A glutamate near the end of a helix offers both a negative charge and an exposed backbone, right beside a patch of leucines and alanines. This site belongs to an AraC/XylS-type helix-turn-helix protein from Comamonas thiooxydans, and the binder is a nanobody. Everything said here about binding comes from computed structures, with nothing measured.

Target: MLDRLVLQSASVREQQALARPLGGLAAQVRRRVLEYIDAHLARSEALTLSQLAQVANLSEFHFARMFRQSMGCTPHGWIALKRLARARDLLGQPRGAPALEMVAAECGYSSASHLARSFRVEMGVTPTQYARARRNT

Starting nanobody: EVQLVESGGGLVQPGGSLRLSCAASGYTFSIFRIGWYRQAPGKGREFVAAINPFGRIKYADSVKGRFTISRDNSKNTVYLQMNSLRAEDTAVYYCAASGIGDDEIIYWGQGTQVTVSS

Numbering runs sequentially along each chain, with no antibody scheme. At the start, the binder's Arg33 and Asn52 engage that glutamate, target Glu122. The binder's Pro53, Phe54 and Ile100 cover the patch around target Leu81, while its CDR1 loop lies along target Met71, Gly72 and Cys73. Each candidate makes one substitution in the working design, the best binder so far, and is compared with it.

Tyr27→Lys, in CDR1, leaves predicted affinity about the same. The tyrosine rests on target Met71, whereas the lysine finds no steady partner. The binder's Glu1 gains a backbone hydrogen bond to target Gln69, which may offset the loss. The tyrosine stays.

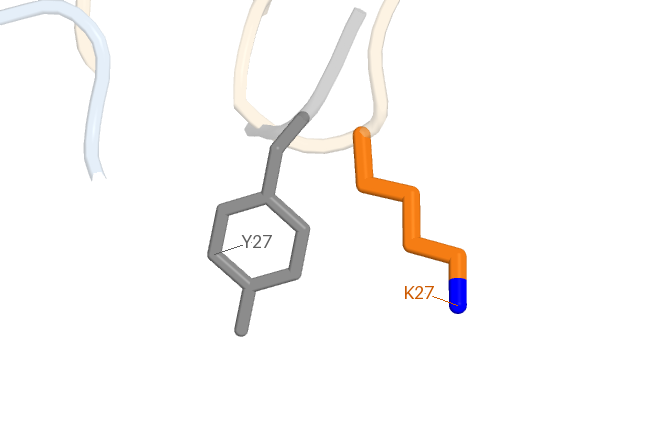
Tyr27→Lys, with the old binder laid onto the new pose and no target residue near enough to draw; close-ups show old side chains in gray, new ones in orange and target residues in blue. The close-ups each come from a single predicted structure, whose polar contacts are dashed; the text follows the consensus of the predictions, so the two can differ.

Tyr107→Gly, in CDR3, is predicted to weaken binding. The tyrosine lies against target Gly72 and hydrogen-bonds to its backbone; glycine does neither. The binder's Ile31 also loses target Cys73, and a new salt bridge from binder Glu104 to target Arg68 apparently cannot compensate.

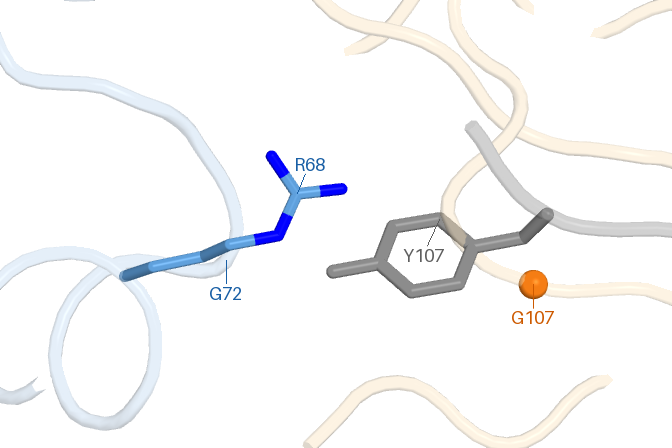
Tyr107→Gly, with target Arg68 and Gly72.

The calculation strongly disfavors Pro53→Leu in CDR2. Proline sits against target Leu81, but with leucine no reliable complex emerges. Proline's compact ring restricts the backbone, so it may be shaping the loop as well as supplying a nonpolar contact.

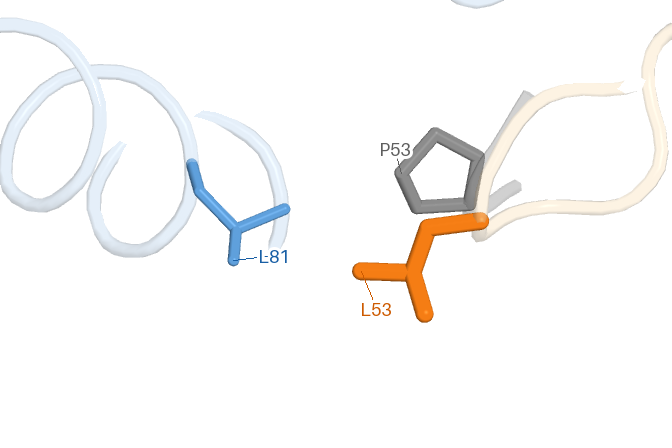
Pro53→Leu, laid onto the earlier design's pose, with target Leu81.

With Thr28→Leu in CDR1, predicted affinity decreases. Threonine has no lasting contact here, and leucine reaches target Met71. However, the binder's Tyr27 loses that same methionine, and its Tyr107 loses the hydrogen bond to target Gly72. The new contact seems to displace existing ones.

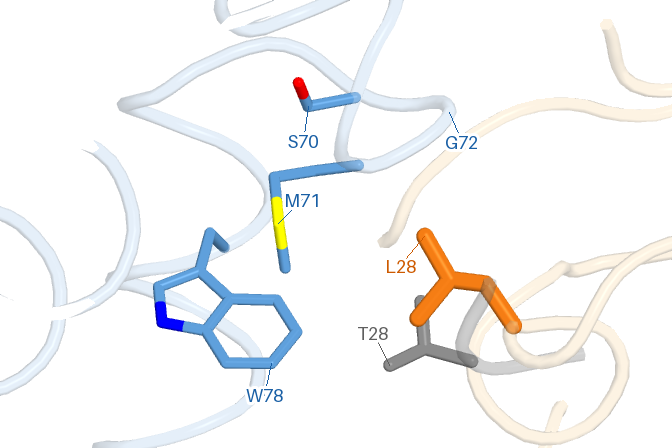
Thr28→Leu, with target Ser70, Met71, Gly72 and Trp78.

Phe32→Ile, also in CDR1, is predicted to strengthen binding. Phenylalanine covers target Gly72 and Cys73, while isoleucine touches only Gly72. Around it, binder Tyr27 gains target Arg30, binder Thr28 gains target Met71, and binder Asp102 hydrogen-bonds to the backbone of target Thr74. Binder Ile31 gives up target Cys73, and binder Tyr107 its hydrogen bond to target Gly72. The smaller side chain may let neighboring loops settle against the target. This candidate becomes the working design.

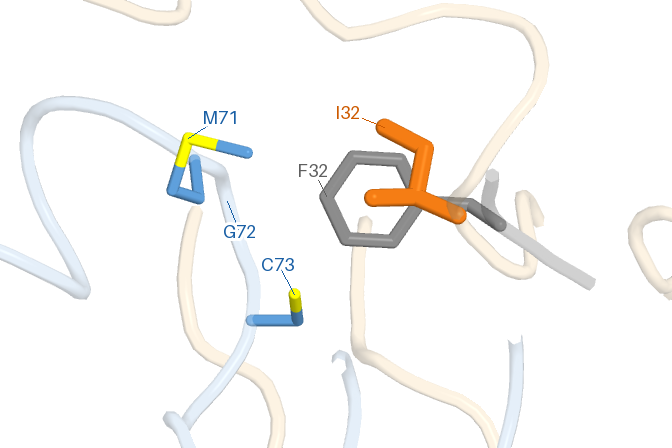
Phe32→Ile, with target Met71, Gly72 and Cys73.

Ala97→Glu, at the base of CDR3, is computed to be highly unfavorable. Alanine only grazes target Gly72, and the glutamate variant has no dependable placement on the target. A long, charged side chain probably lacks room here, or disturbs the loop's foundation.

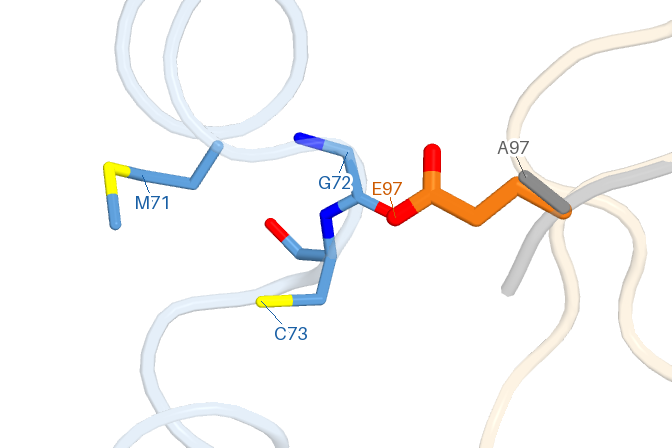
Ala97→Glu, laid onto the earlier design's pose, with target Met71, Gly72 and Cys73.

Predicted affinity decreases sharply with Arg56→Glu in CDR2. Arginine hydrogen-bonds to the backbones of target Arg120 and Val121 and lies against target Gly124; glutamate merely touches target Met123. Backbone carbonyls at a helix end welcome a positive hydrogen-bond donor, which likely explains why an acid fits poorly. Farther away, binder Ile31 gains target Met71, but binder Thr28, Ile32 and Asp102 lose contacts along the stretch from target Met71 to Thr74.

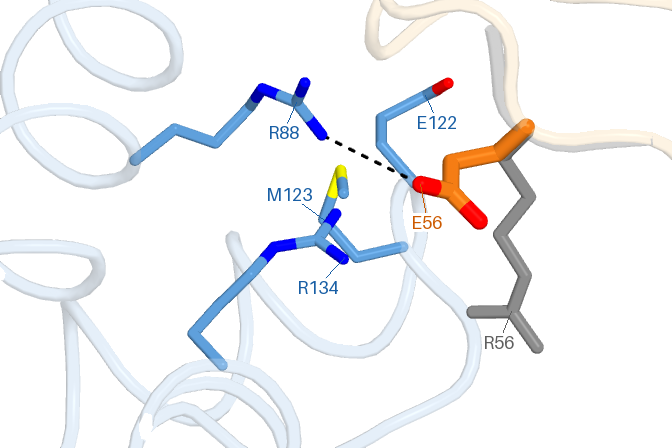
Arg56→Glu, with the old binder laid onto the new pose, and target Arg88, Glu122, Met123 and Arg134.

Asn52→Thr, in CDR2, is predicted to weaken binding greatly. Asparagine hydrogen-bonds to both the backbone and the side chain of target Glu122, and threonine keeps only the backbone bond, perhaps because it is shorter. Binder Pro53 also loses target Leu81, and binder Ile32 and Asp102 lose their contacts with target Gly72 and Thr74, although binder Ile31 regains target Cys73.

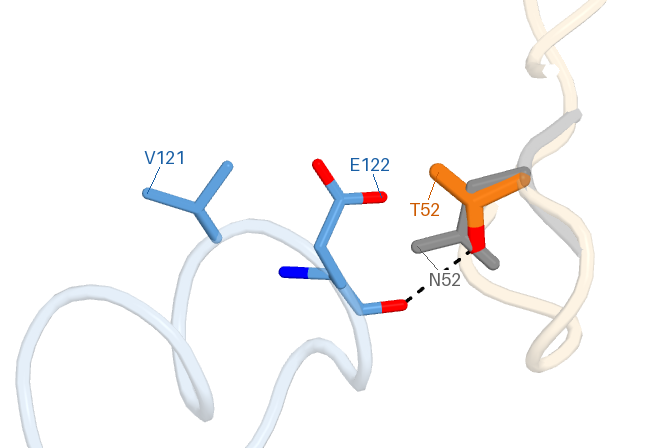
Asn52→Thr, with the old binder laid onto the new pose, and target Val121 and Glu122.

Ile31→Phe, in CDR1, is favored by the calculation. Both side chains lie against target Trp78 and Leu81, so the partners are unchanged, but the broader aromatic ring plausibly covers them more fully. Binder Asp102 also gains a contact with target Cys73. Phe31 joins Ile32 in the working design.

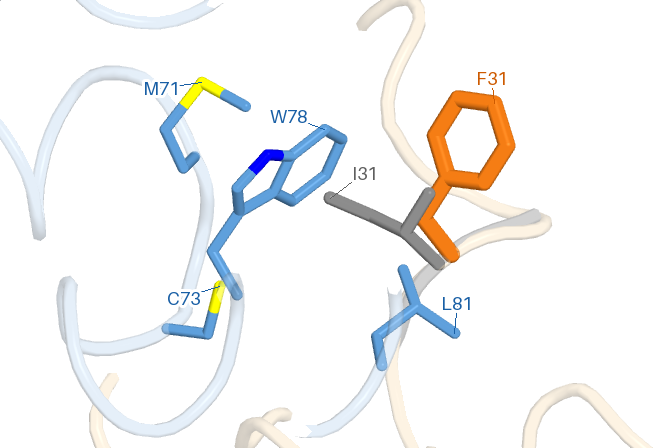
Ile31→Phe, with target Met71, Cys73, Trp78 and Leu81.

Gly99→Ala, in CDR3, is computed to be very unfavorable. Glycine skims target Gly72 and Cys73, and alanine skims target Cys73 and Gly77. Binder Gly101 gains a backbone hydrogen bond to target Glu122, but binder Ile100 loses target Ala80, and binder Val2 loses target Gln69 and Gly72. One methyl group appears enough to shift the loop, suggesting a tight space or a backbone shape that needs glycine.

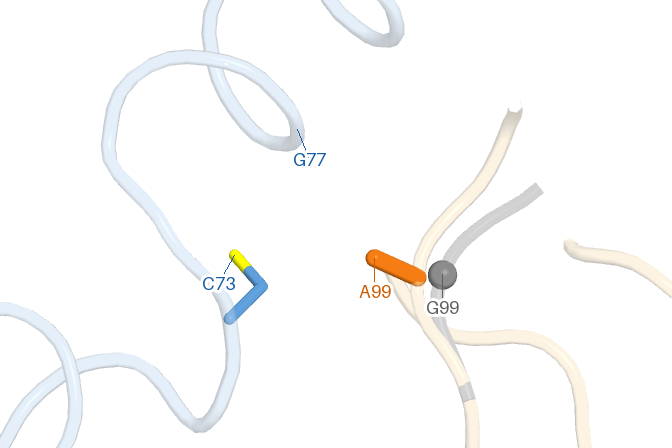
Gly99→Ala, with the old binder laid onto the new pose, and target Cys73 and Gly77.

Ser98→Asn, next door in CDR3, makes no clear difference to predicted binding. Both residues only brush target Gly72 and Cys73. Binder Tyr107 gains a hydrogen bond to the backbone of target Gln69, while binder Val2 loses target Gly72. The working design keeps serine.

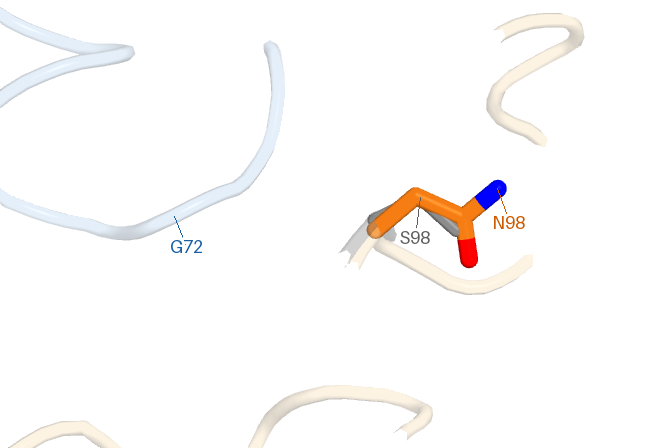
Ser98→Asn, with target Gly72.

Gly101→Leu, in CDR3, is computed to be roughly neutral. Glycine's backbone hydrogen-bonds to target His76; leucine's bonds to target Glu122 instead, and its side chain meets target Ser118, Val121 and Glu122. Binder Tyr107 also gains a bond to target Gln69. In exchange, binder Arg33 loses its salt bridge to target Glu122, and binder Asp102 loses its packing on target Cys73 and its bond to the target Thr74 backbone. Gains and losses seem to cancel, and glycine stays.

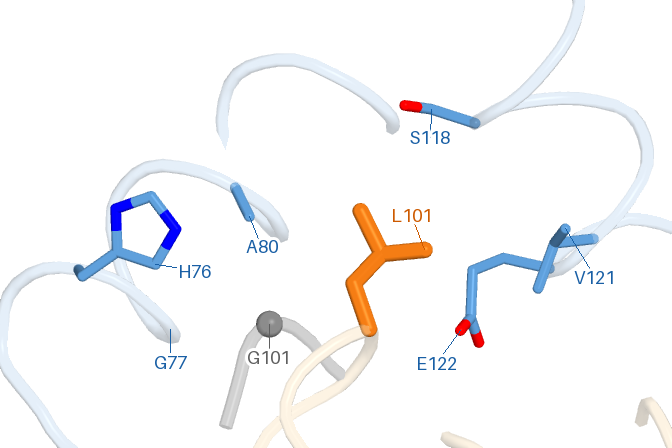
Gly101→Leu, with target His76, Gly77, Ala80, Ser118, Val121 and Glu122.

Phe54→Leu, in CDR2, is strongly disfavored by the calculation. The phenylalanine nestles among target Leu81, Leu84, Ala85, Arg88 and Met123, whereas leucine yields no convincing bound arrangement. Being hydrophobic is apparently not enough; the size and flat shape of the ring probably matter.

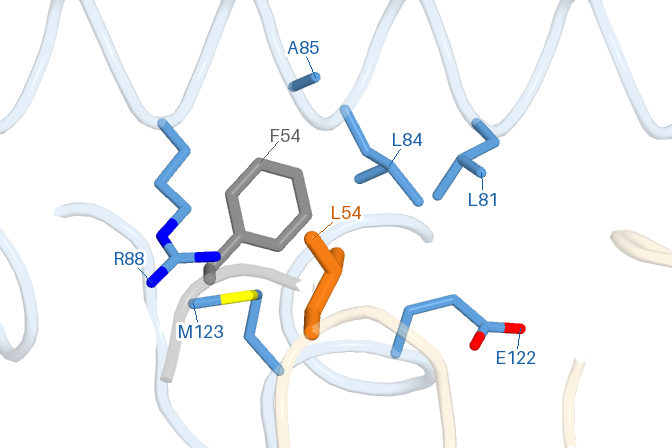
Phe54→Leu, with target Leu81, Leu84, Ala85, Arg88, Glu122 and Met123.

Arg56→Asp is predicted to weaken binding severely. Arginine's bond to the target Val121 backbone and its contact with target Gly124 give way to a contact with target Met123, as with glutamate. Binder Lys58 takes over the bond to target Val121, and binder Tyr107 bonds to the target Arg68 backbone, but binder Val2 and Asp102 lose backbone bonds to target Gln69 and Thr74, and Asp102 also leaves target Cys73. Both acids thus suggest that negative charge is unwelcome here.

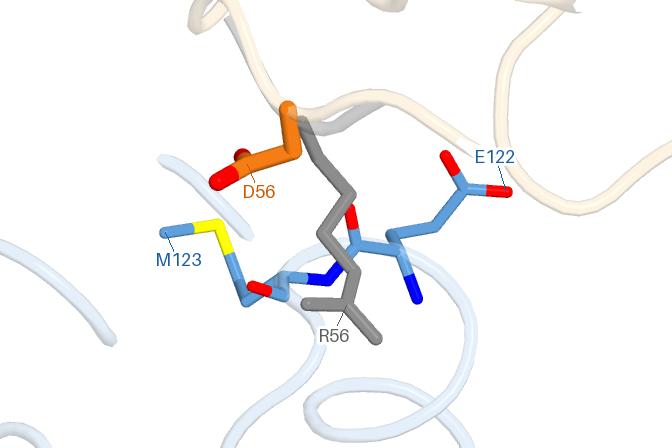
Arg56→Asp, with the old binder laid onto the new pose, and target Glu122 and Met123.

For Ser98→Pro, predicted affinity decreases steeply. Serine has only slight contact with target Gly72 and Cys73, yet proline leaves the complex without a trustworthy pose. Since asparagine is tolerated, the likely cause is the backbone, which proline stiffens and deprives of a hydrogen-bond donor.

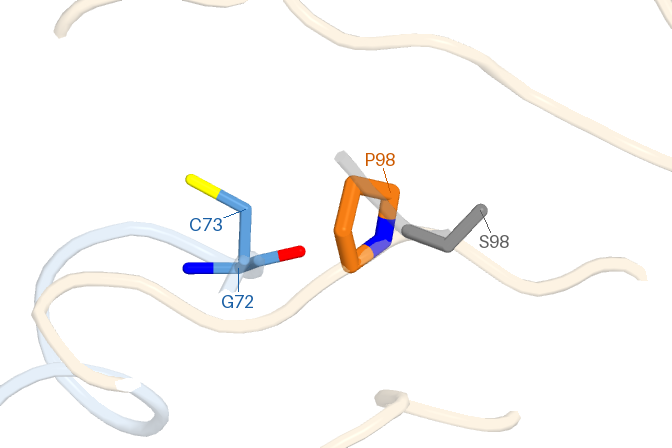
Ser98→Pro, laid onto the earlier design's pose, with target Gly72 and Cys73.

Phe54→Tyr is computed to be markedly unfavorable. Tyrosine keeps target Leu84, Arg88 and Met123 but loses target Leu81 and Ala85. Binder Pro53 also loses target Leu81, and binder Ile100 loses target Ala80 and Leu84. The added hydroxyl may keep the ring from seating in this largely nonpolar pocket, loosening its neighbors too.

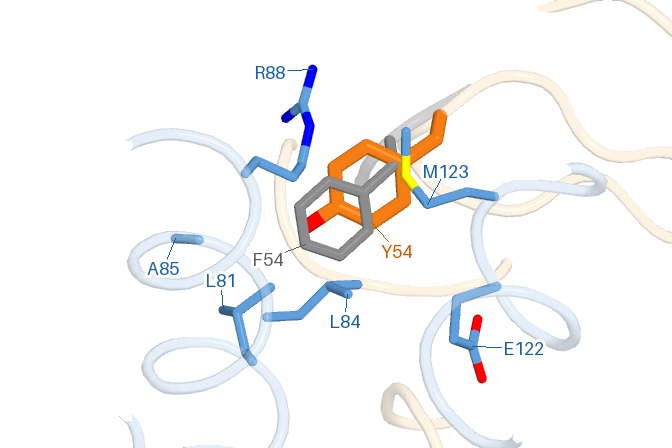
Phe54→Tyr, with target Leu81, Leu84, Ala85, Arg88, Glu122 and Met123.

The calculation heavily disfavors Phe54→Asn. Where phenylalanine fills the pocket between target Leu81 and Met123, asparagine gives no credible docked structure. A small, polar amide presumably offers neither the bulk nor the oily surface needed, consistent with the leucine and tyrosine results.

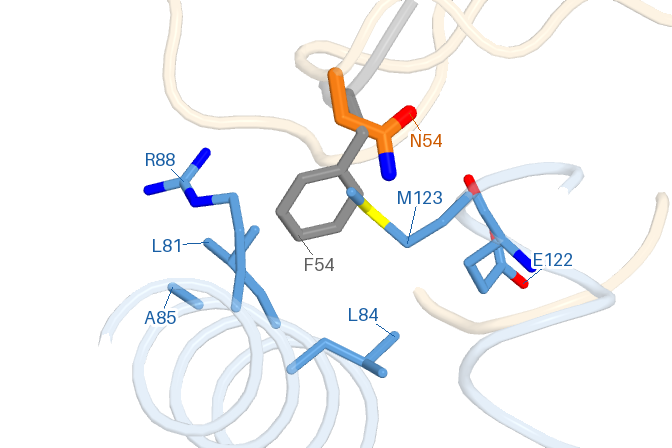
Phe54→Asn, laid onto the earlier design's pose, with target Leu81, Leu84, Ala85, Arg88, Glu122 and Met123.

Ser98→Asp is predicted to weaken binding by a wide margin. Like serine, aspartate hardly reaches target Gly72 and Cys73, so its own contacts do not explain the result. Elsewhere, binder Arg33 loses its salt bridge to target Glu122, binder Ile100 loses target Leu84, and binder Asp102 loses target Cys73. Because the similarly sized asparagine is tolerated, the negative charge is the probable culprit.

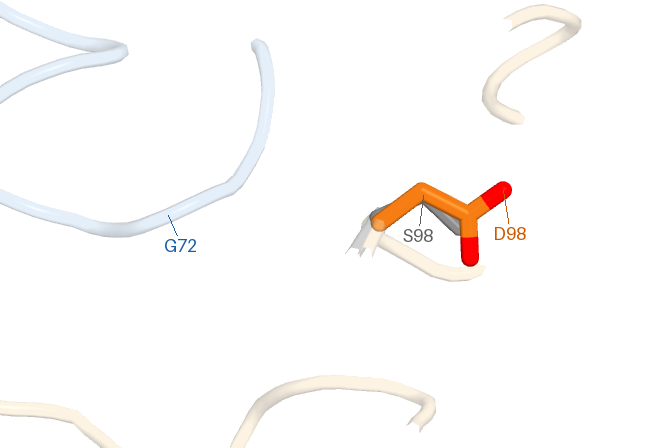
Ser98→Asp, with target Gly72.

The best design overall carries Phe32→Ile and Ile31→Phe. It is predicted to bind far better than the starting nanobody, though its modelled interface is only moderately certain.

Final nanobody: EVQLVESGGGLVQPGGSLRLSCAASGYTFSFIRIGWYRQAPGKGREFVAAINPFGRIKYADSVKGRFTISRDNSKNTVYLQMNSLRAEDTAVYYCAASGIGDDEIIYWGQGTQVTVSS

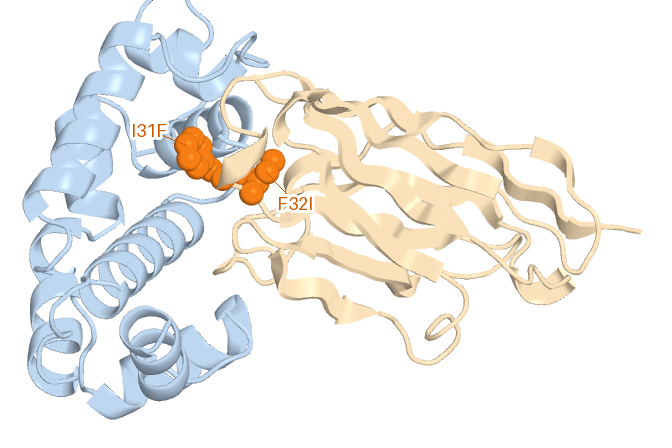
The final complex, with the target in pale blue, the binder in pale orange and the side chains that differ from the start as orange spheres.

Against this target, the predictions favor a closely fitted nonpolar core. That means binder Phe54 in the pocket formed by target Leu81, Leu84, Ala85, Arg88 and Met123, with binder Pro53 and Ile100 alongside and an aromatic ring at binder position 31 over target Trp78 and Leu81. Around target Glu122 they favor hydrogen-bond donors: binder Asn52 for its backbone and side chain, and binder Arg56 for the neighboring backbone, with binder Arg33 supplying a salt bridge. Along target Met71 to Thr74, they prefer isoleucine to phenylalanine at binder position 32, in a pose where binder Thr28 and Asp102 hydrogen-bond to the target backbone.

The calculations argue against acids at binder positions 56, 97 and 98, proline at 98, and even one extra methyl at 99. They also disfavor leucine at 28 or 53, threonine at 52, glycine at 107, and leucine, tyrosine or asparagine at 54. Lysine at 27, asparagine at 98 and leucine at 101 are tolerated without a predicted gain.